Student: The target is a TIGR00725 family protein.

Target sequence: MSESNQPPLPPTRRPLIAVIGDAKLEAGSVKDKLAEDIGRSLIDAGYRVLTGGLGGVMEAACRGARASAKHQAGDTVGVVPGHDPGEANAFVDIAIASGLDHVRNSVVAHADAVIAIGGGAGTMSEICFAWIYKRLIIGLRVDGWSGRMAEQRVDDRIRYPNQPDDRVFGADTAVGAILLLDERLPRCSAHHRGVARRQ

Starting minibinder: MTLREIFRQQSLEDLEYLLIALAHGADSKDPDRDPREDVLDMLADIREENPDLEFIDDAAEAVRAIEGPFDPLDVLSQAVSDISDLYD

Predicted complex (target, then binder):
């Protein structure tokens, strides 16, 4: 099994997965429980959680991540729109006060992958940014833009020439979302490149 | 000026404001209201909060000039495609 006396290579950084969706949720609702399950399952599977740092799906995902037995400090990141990191919900380990207001959504969309749970216009804009940035996007089949985009493409462009089945992938459960991440994320990471700016 | 022409003149950071406004129109809930008006309302809010972003006025004019029924998902999808050309 082991072939070498040499220490193993240092681990690669753990992927940072954005969880986006409804900014307000009723406690105990289907979406609230699903977001919590996804947050927990992400940490259990060795990922970290990125959010916009506020309420609803963002808070539930961070709450779930912290509830994992594998949770470590720094596993939940919140990029809040304002100037005060204290705006972040109580379950954020690392709060970043971006001061970017609406433009903060694109920072969240630069995660290694994006999981959407419901959501309105803000969520749809984050899905669009993630699509432009060639990120893997998983939409949970619940009411809102995540469900409306599940199994759809944001435009007709082929983002990866060797993956003609690329789309926003649909999932029904946290387990399904993690299986998609484990399968698809390694195939997408080579495409995380900057945008060429026009001069 | 068209939205496509505006996209080519702005930084990606500034284009994010336009995508947010277009997504707002795509999220329009009122079937009796032209979703173009939801886009224009969001652009006005962005402009008010960001007085240096003069191109928002040009974007609003381009949105008003789109002929025919305003289909917000088609406009958003086309905008995503046009902006994605910057990666190609």
């Amino acid at each position: 099994m082991s072939e070498s006396n040499q220490p193993p290579l240092p681990p690669t950084r753990r992927p940072l997965i954005a969880v986006i969706g409804d900014a307000k949720l009723e406690a105990g609702s289907v979406k609230d429980k699903l977001a919590e399950d996804i947050g927990r399952s992400l940490i259990d599977a060795g990922y970290r959680v990125l959010t916009g740092g506020l309420g609803g799906v963002m808070e539930a995902a961070c709450r779930g991540a912290r509830a994992s037995a594998k949770h470590q400090a720094g596993d939940t990141v919140g990029v809040v729109p304002g100037h005060d990191p204290g705006e972040a919900n109580a379950f954020v380990d690392i709060a970043i006060a971006s001061g970017l207001d609406h433009v903060r959504n694109s920072v969240v969309a630069h995660a290694d992958a994006v999981i959407a749970i419901g959501g309105g216009a803000g969520t749809m804009s984050e899905i669009c940014f993630a699509w432009i940035y060639k990120r893997l996007i998983i939409g949970l089949r619940v009411d809102g833009w995540s469900g409306r985009m599940a199994e759809q493409r944001v435009d007709d462009r082929i983002r990866y020439p060797n993956q003609p089945d690329d789309r926003v992938f649909g999932a029904d459960t946290a387990v399904g979302a993690i299986l998609l991440l484990d399968e698809r994320l390694p195939r997408c990471s080579a495409h995380h490149r900057g945008v060429a700016r026009r001069q | 000026m068209t939205l496509r022409e505006i996209f080519r003149q702005q930084s990606l950071e500034d284009l994010e404001y336009l995508l947010i406004a277009l997504a707002h129109g795509a999220d329009s809930k009122d079937p009796d209201r032209d979703p173009r008006e939801d886009v224009l309302d969001m652009l006005a809010d962005i402009r008010e909060e960001n007085p240096d972003l003069e191109f928002i006025d040009d974007a609003a004019e381009a949105v008003r000039a789109i002929e025919g029924p305003f289909d917000p998902l088609d406009v958003l999808s086309q905008a995503v495609s046009d902006i994605s050309d910057l990666y190609d």

Tutor: All the structures and effects on binding we discuss are computed predictions, not laboratory measurements.

Student: What do the binder mutations I46Y and L76R do in the first trial?

Tutor: Computed binding goes down sharply, so the starting design stays. Binder L76, in helix 5, rests against the target's M124 and C128, while I46, in helix 3, has no lasting target contact. The variant cannot be placed reliably on the target. Burying a charged arginine among nonpolar side chains is the likely problem, though I46Y may contribute.

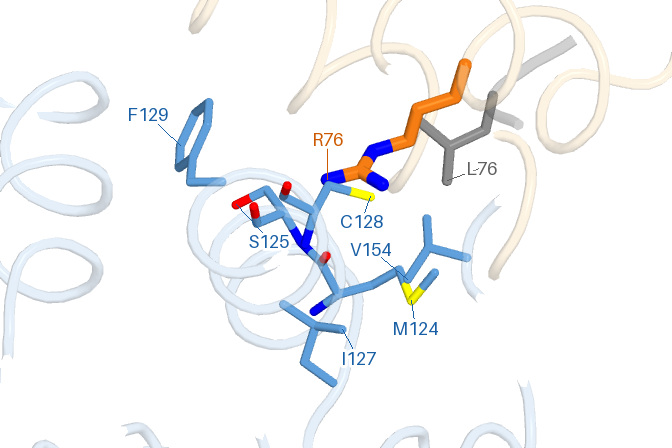
L76R laid onto the earlier pose near target M124 and C128, with the old side chain gray, the new one orange and target residues blue. The close-ups each come from a single predicted structure, whose polar contacts are dashed; the description keeps to bonds found in a majority of the models.

Student: What about D27E, in helix 2?

Tutor: Computed binding goes up greatly, making this the best design so far. Like aspartate, glutamate hydrogen bonds to target W145 and the backbone of A121, although it leaves G120. Binder A23 now touches W145, the A26 backbone bonds to target R148, and E16 bonds to target S125, while Y17 and I20 lose target V103 and H102. The longer side chain may let the helix settle better while keeping its anchor.

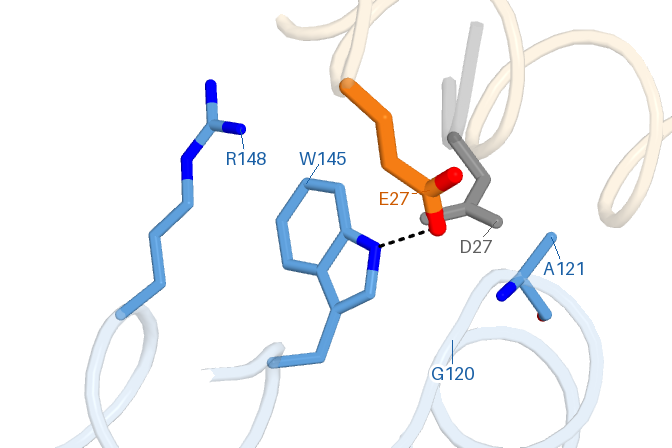
D27E beside target G120, A121, W145 and R148.

Student: With E27 carried forward, how does Y87F fare?

Tutor: It sends computed binding far down. In the binder's terminal loop, tyrosine lies against target V195 and R198. Phenylalanine keeps V195 but exchanges R198 for I132 and Y133, and binder L12 and A23 lose target Y133 and W145. Removing the hydroxyl may shift the ring toward nonpolar neighbors and disturb the wider fit.

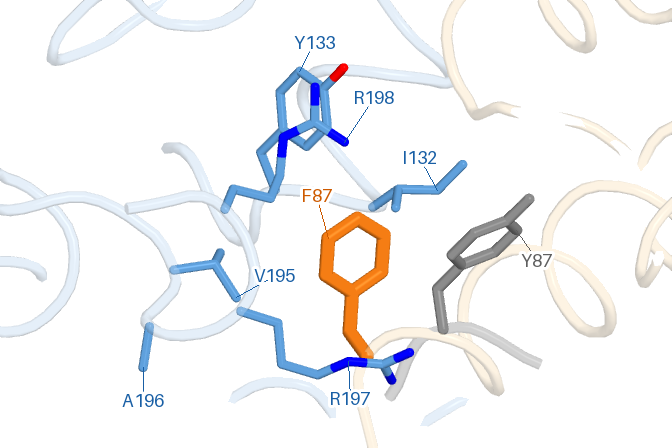
Y87F among target I132, Y133, V195 and R198.

Student: And E13D?

Tutor: Computed binding holds about level, so E13 stays. Both acids touch target V103 from helix 2, while binder E16 trades a contact with target N105 for one with H102. Glutamate's extra reach seems unnecessary here.

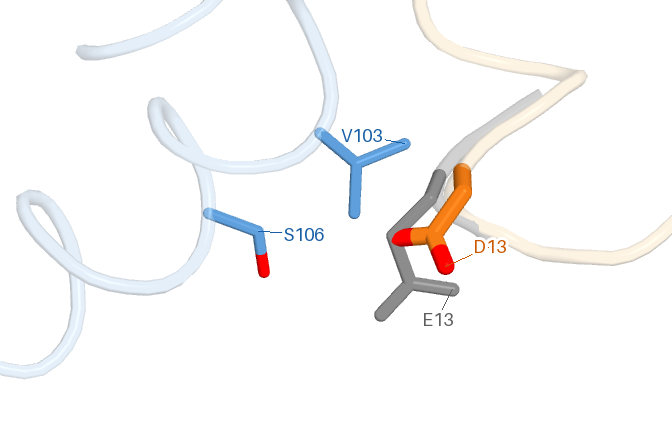
E13D near target V103 and S106.

Student: What happens with E16D and E27R together?

Tutor: Computed binding goes down steeply. In helix 2, binder E16 hydrogen bonds to target N105 and S125, and E27 to target A121 and W145. No dependable complex emerges for the variant. Aspartate may fall short of its partners, and arginine cannot accept hydrogen bonds as a carboxylate does, but the trial doesn't separate these effects.

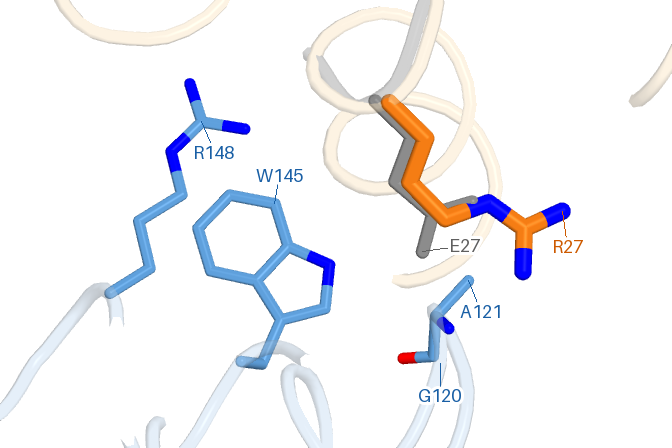
E27R laid onto the earlier pose beside target A121, W145 and R148.

Student: How about E13S?

Tutor: There is little change in computed binding, and the mutation is not kept. Serine still touches target V103 and adds a hydrogen bond from its backbone to target H102. Meanwhile, binder K29 comes near the similarly charged target R148. Position 13 apparently doesn't need a negative charge.

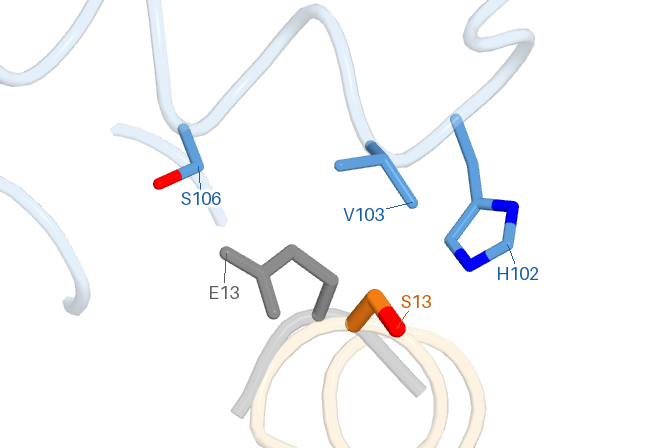
E13S with target H102, V103 and S106.

Student: What do V80N and I83F do in helix 5?

Tutor: They bring computed binding down a long way. Binder V80 nestles among target C128, I132, V154 and D155. Asparagine keeps those neighbors and even bonds to the C128 backbone, while F83 touches target I132 as isoleucine does. Burying an amide costs it its water, which the new bond may not repay, and the larger ring could also fit poorly.

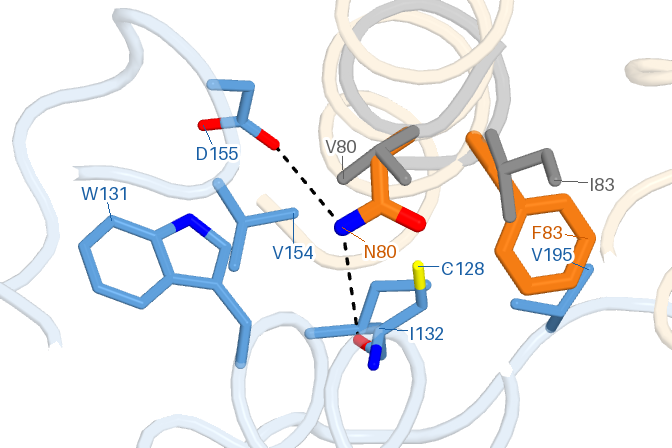
V80N and I83F near target C128, I132, V154 and D155.

Student: And L19N with V80Y?

Tutor: Computed binding goes down heavily. Binder L19, in helix 2, leans on target F129, and V80 fills the space by target C128 and I132. The variant's placement is too uncertain to show new contacts. Plausibly, asparagine is too polar for the aromatic surface, tyrosine is too large for valine's space, or both.

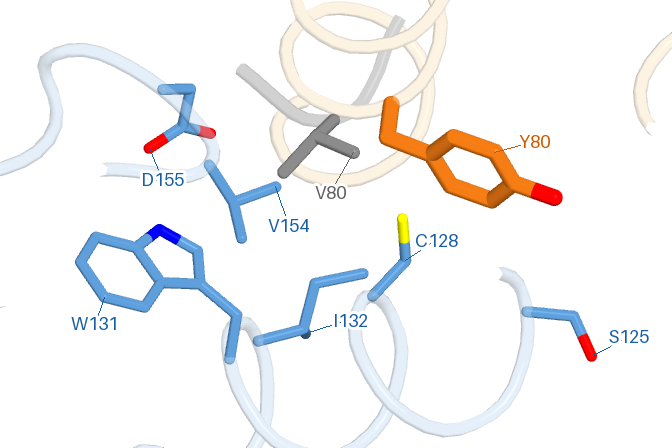
V80Y among target C128, W131, I132 and V154.

Student: What comes of E16F and E27H?

Tutor: Down goes computed binding, by a wide margin. Binder F16 lies against target N105, S106, S125 and F129, but cannot make glutamate's hydrogen bonds. H27 still bonds to target W145 but loses the A121 backbone. Lost polar anchoring is a reasonable explanation, though neither mutation can be blamed alone.

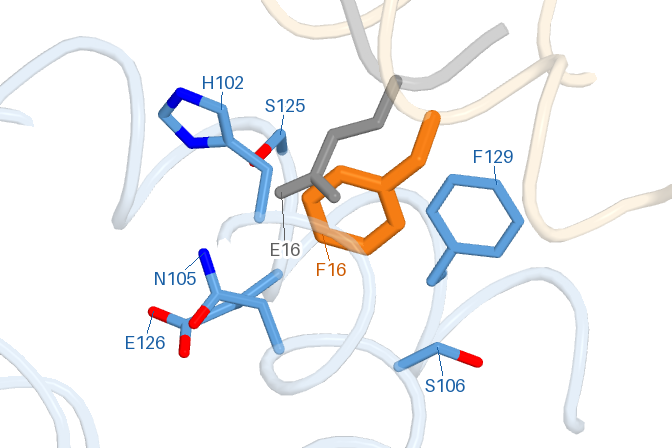
E16F beside target N105, S106, S125 and F129.

Student: What about R8K, in helix 1?

Tutor: Computed binding is essentially unchanged, so R8 remains. Its backbone hydrogen bonds to target R198, whereas lysine makes no persistent target contact. That bond seems to contribute little.

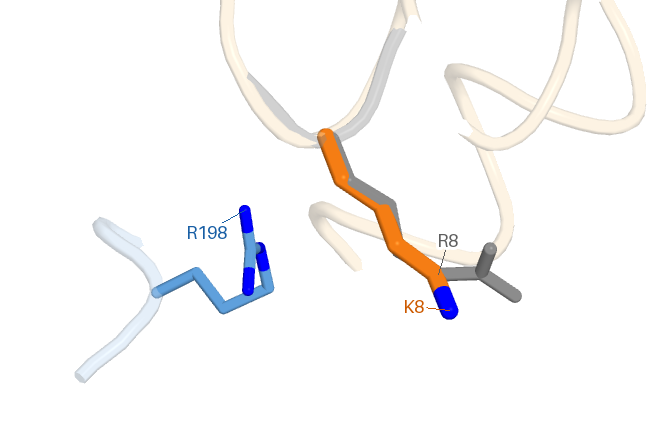
R8K near target R198.

Student: How do A23H and A26E turn out?

Tutor: Computed binding goes far down. Both alanines in helix 2 sit against target W145, and binder A23 also meets target A121 and M124. The variant finds no trustworthy position on the target. Small side chains probably let the helix approach closely, so either larger replacement could hold it away.

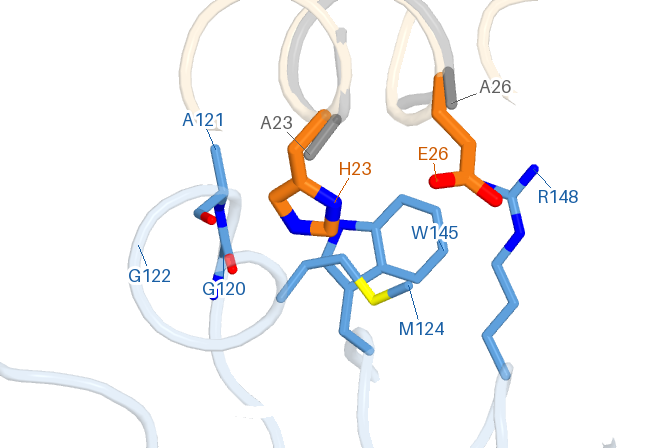
A23H and A26E laid onto the earlier pose near target A121, M124, W145 and R148.

Student: The best design so far still carries only D27E. What happens on adding L12P and S77R?

Tutor: Computed binding goes up, and both are carried forward. In helix 5, serine hydrogen bonds to the backbone of target V154, while the longer arginine also reaches that of R153. Proline, early in helix 2, keeps target F129 but gives up leucine's contacts with Y133 and V195. Binder L86 and D88 also gain backbone bonds with target R198 and A196. Arginine suits exposed carbonyls, and proline is often tolerated near a helix start, but either could account for the gain.

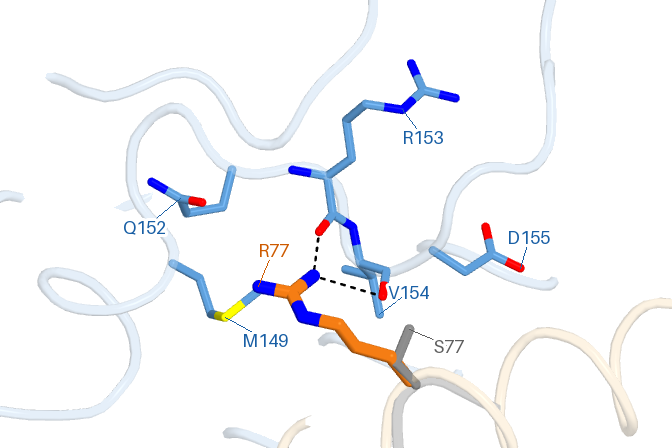
S77R alongside target R153, V154 and D155.

Student: From that design, what do Y17L and H24K do?

Tutor: Computed binding stays about the same, and neither is kept. In helix 2, leucine retains tyrosine's contact with target H102 but not its hydrogen bond. Binder D14 now bonds to H102, and E13 to target S106, perhaps compensating. Position 24 only grazes target A121 with either side chain.

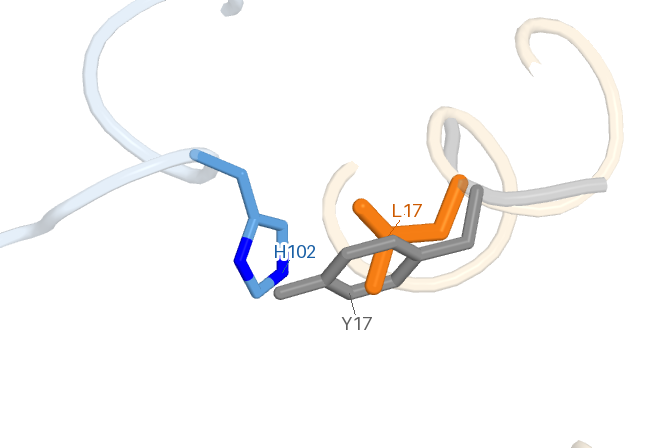
Y17L next to target H102.

Student: And L76I with I83K?

Tutor: Computed binding goes down. In helix 5, binder L76 fits against target M124 and C128, and I83 against target I132, but their replacements only brush these partners. The backbones of binder F7 and Q10 also lose their bonds to target R197. Isoleucine branches differently from leucine and lysine adds charge, so shape, polarity or both may loosen this nonpolar patch.

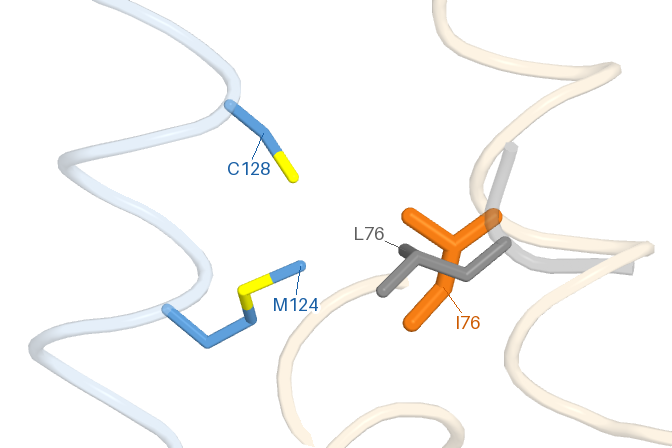
L76I beside target M124 and C128.

Student: What follows from A23G and L86V?

Tutor: The pair drives computed binding down sharply. Without alanine's methyl group, binder position 23 loses target M124 and scarcely reaches A121 and W145. Glycine also tends to destabilize helices. In helix 5, V86 touches target R198 but lacks leucine's backbone bond to it and its contact with R197. Either site could explain the drop.

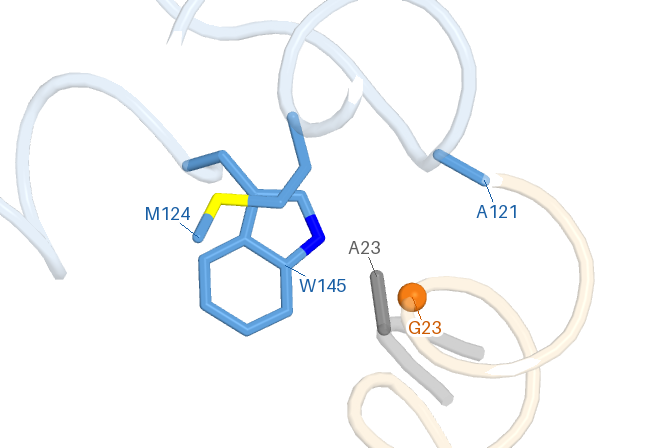
A23G facing target A121, M124 and W145.

Student: How about E27S and R77N?

Tutor: Computed binding goes down markedly. Binder E27 bonds to target A121 and W145, and R77 to the backbone of target R153 and V154. With both shortened, no reliable arrangement is predicted, perhaps because they cannot reach. Earlier designs manage with serine at 77, which casts suspicion on E27S without isolating it.

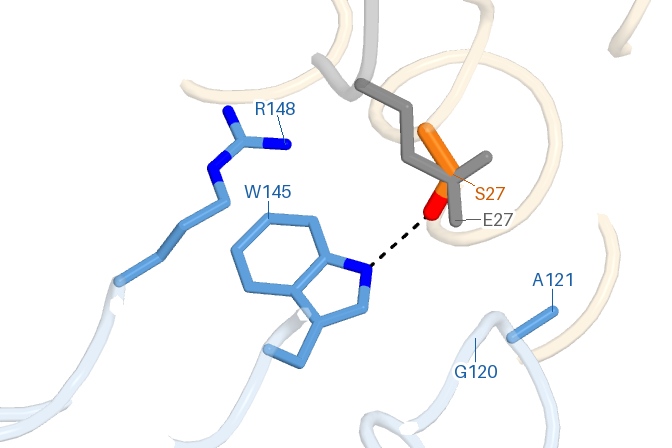
E27S near target G120, A121, W145 and R148.

Student: What does Y17L do alone?

Tutor: It leaves computed binding about where it is, so Y17 stays. Leucine again touches target H102, and binder D14 again supplies a hydrogen bond to it. This suggests that tyrosine's own bond is replaceable, and that H24K hides no large effect in the earlier pair.

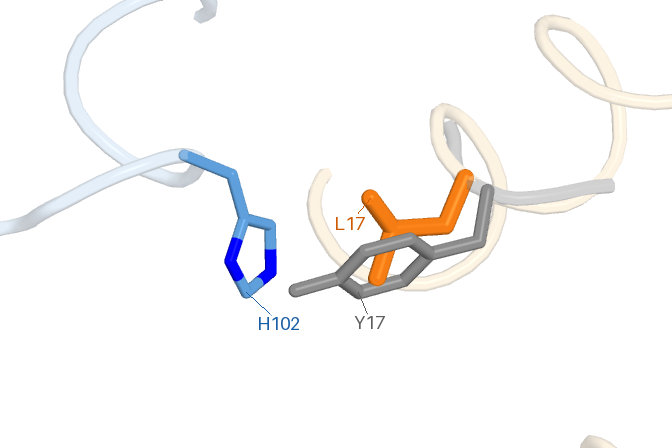
Y17L with target H102.

Student: Which design is best overall?

Tutor: The one carrying L12P, D27E and S77R. Its computed binding is far above that of the start, and its interface is confidently predicted.

Final sequence: MTLREIFRQQSPEDLEYLLIALAHGAESKDPDRDPREDVLDMLADIREENPDLEFIDDAAEAVRAIEGPFDPLDVLRQAVSDISDLYD

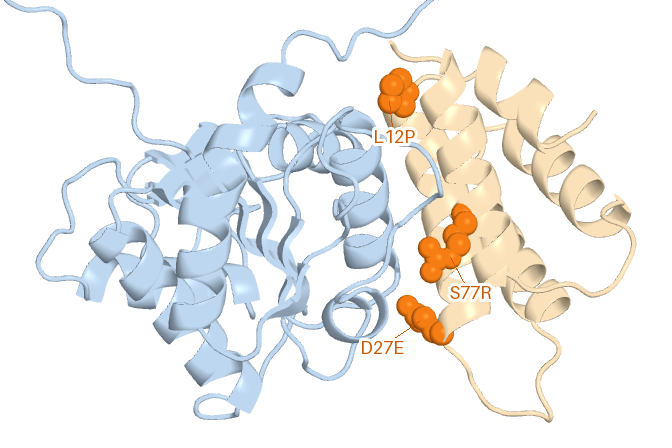
The final complex, with the target pale blue, the binder pale orange, and the side chains from L12P, D27E and S77R as orange spheres.

Student: So what does this target want from a binder?

Tutor: The predictions favor an interface carried by binder helices 2 and 5. The clearest preference is glutamate at 27, bonding to target W145 and the A121 backbone. Tyrosine at 87, in the terminal loop, is also strongly favored over phenylalanine.

Paired mutations make the other preferences less certain. On helix 2, the predictions favor glutamate at 16 for target N105 and S125, leucine at 19 for target F129, and alanines at 23 and 26 against target W145. On helix 5, they favor nonpolar L76, V80 and I83 over target M124, C128 and I132. Arginine at 77, reaching the target's backbone, is favored together with proline at 12.

Binder positions 8, 13, 17 and 24 tolerate the replacements tried. For predicted binding, avoid polar or oversized side chains in the nonpolar patch, bulk or glycine at 23, and shortening or removing the acids at 16 and 27.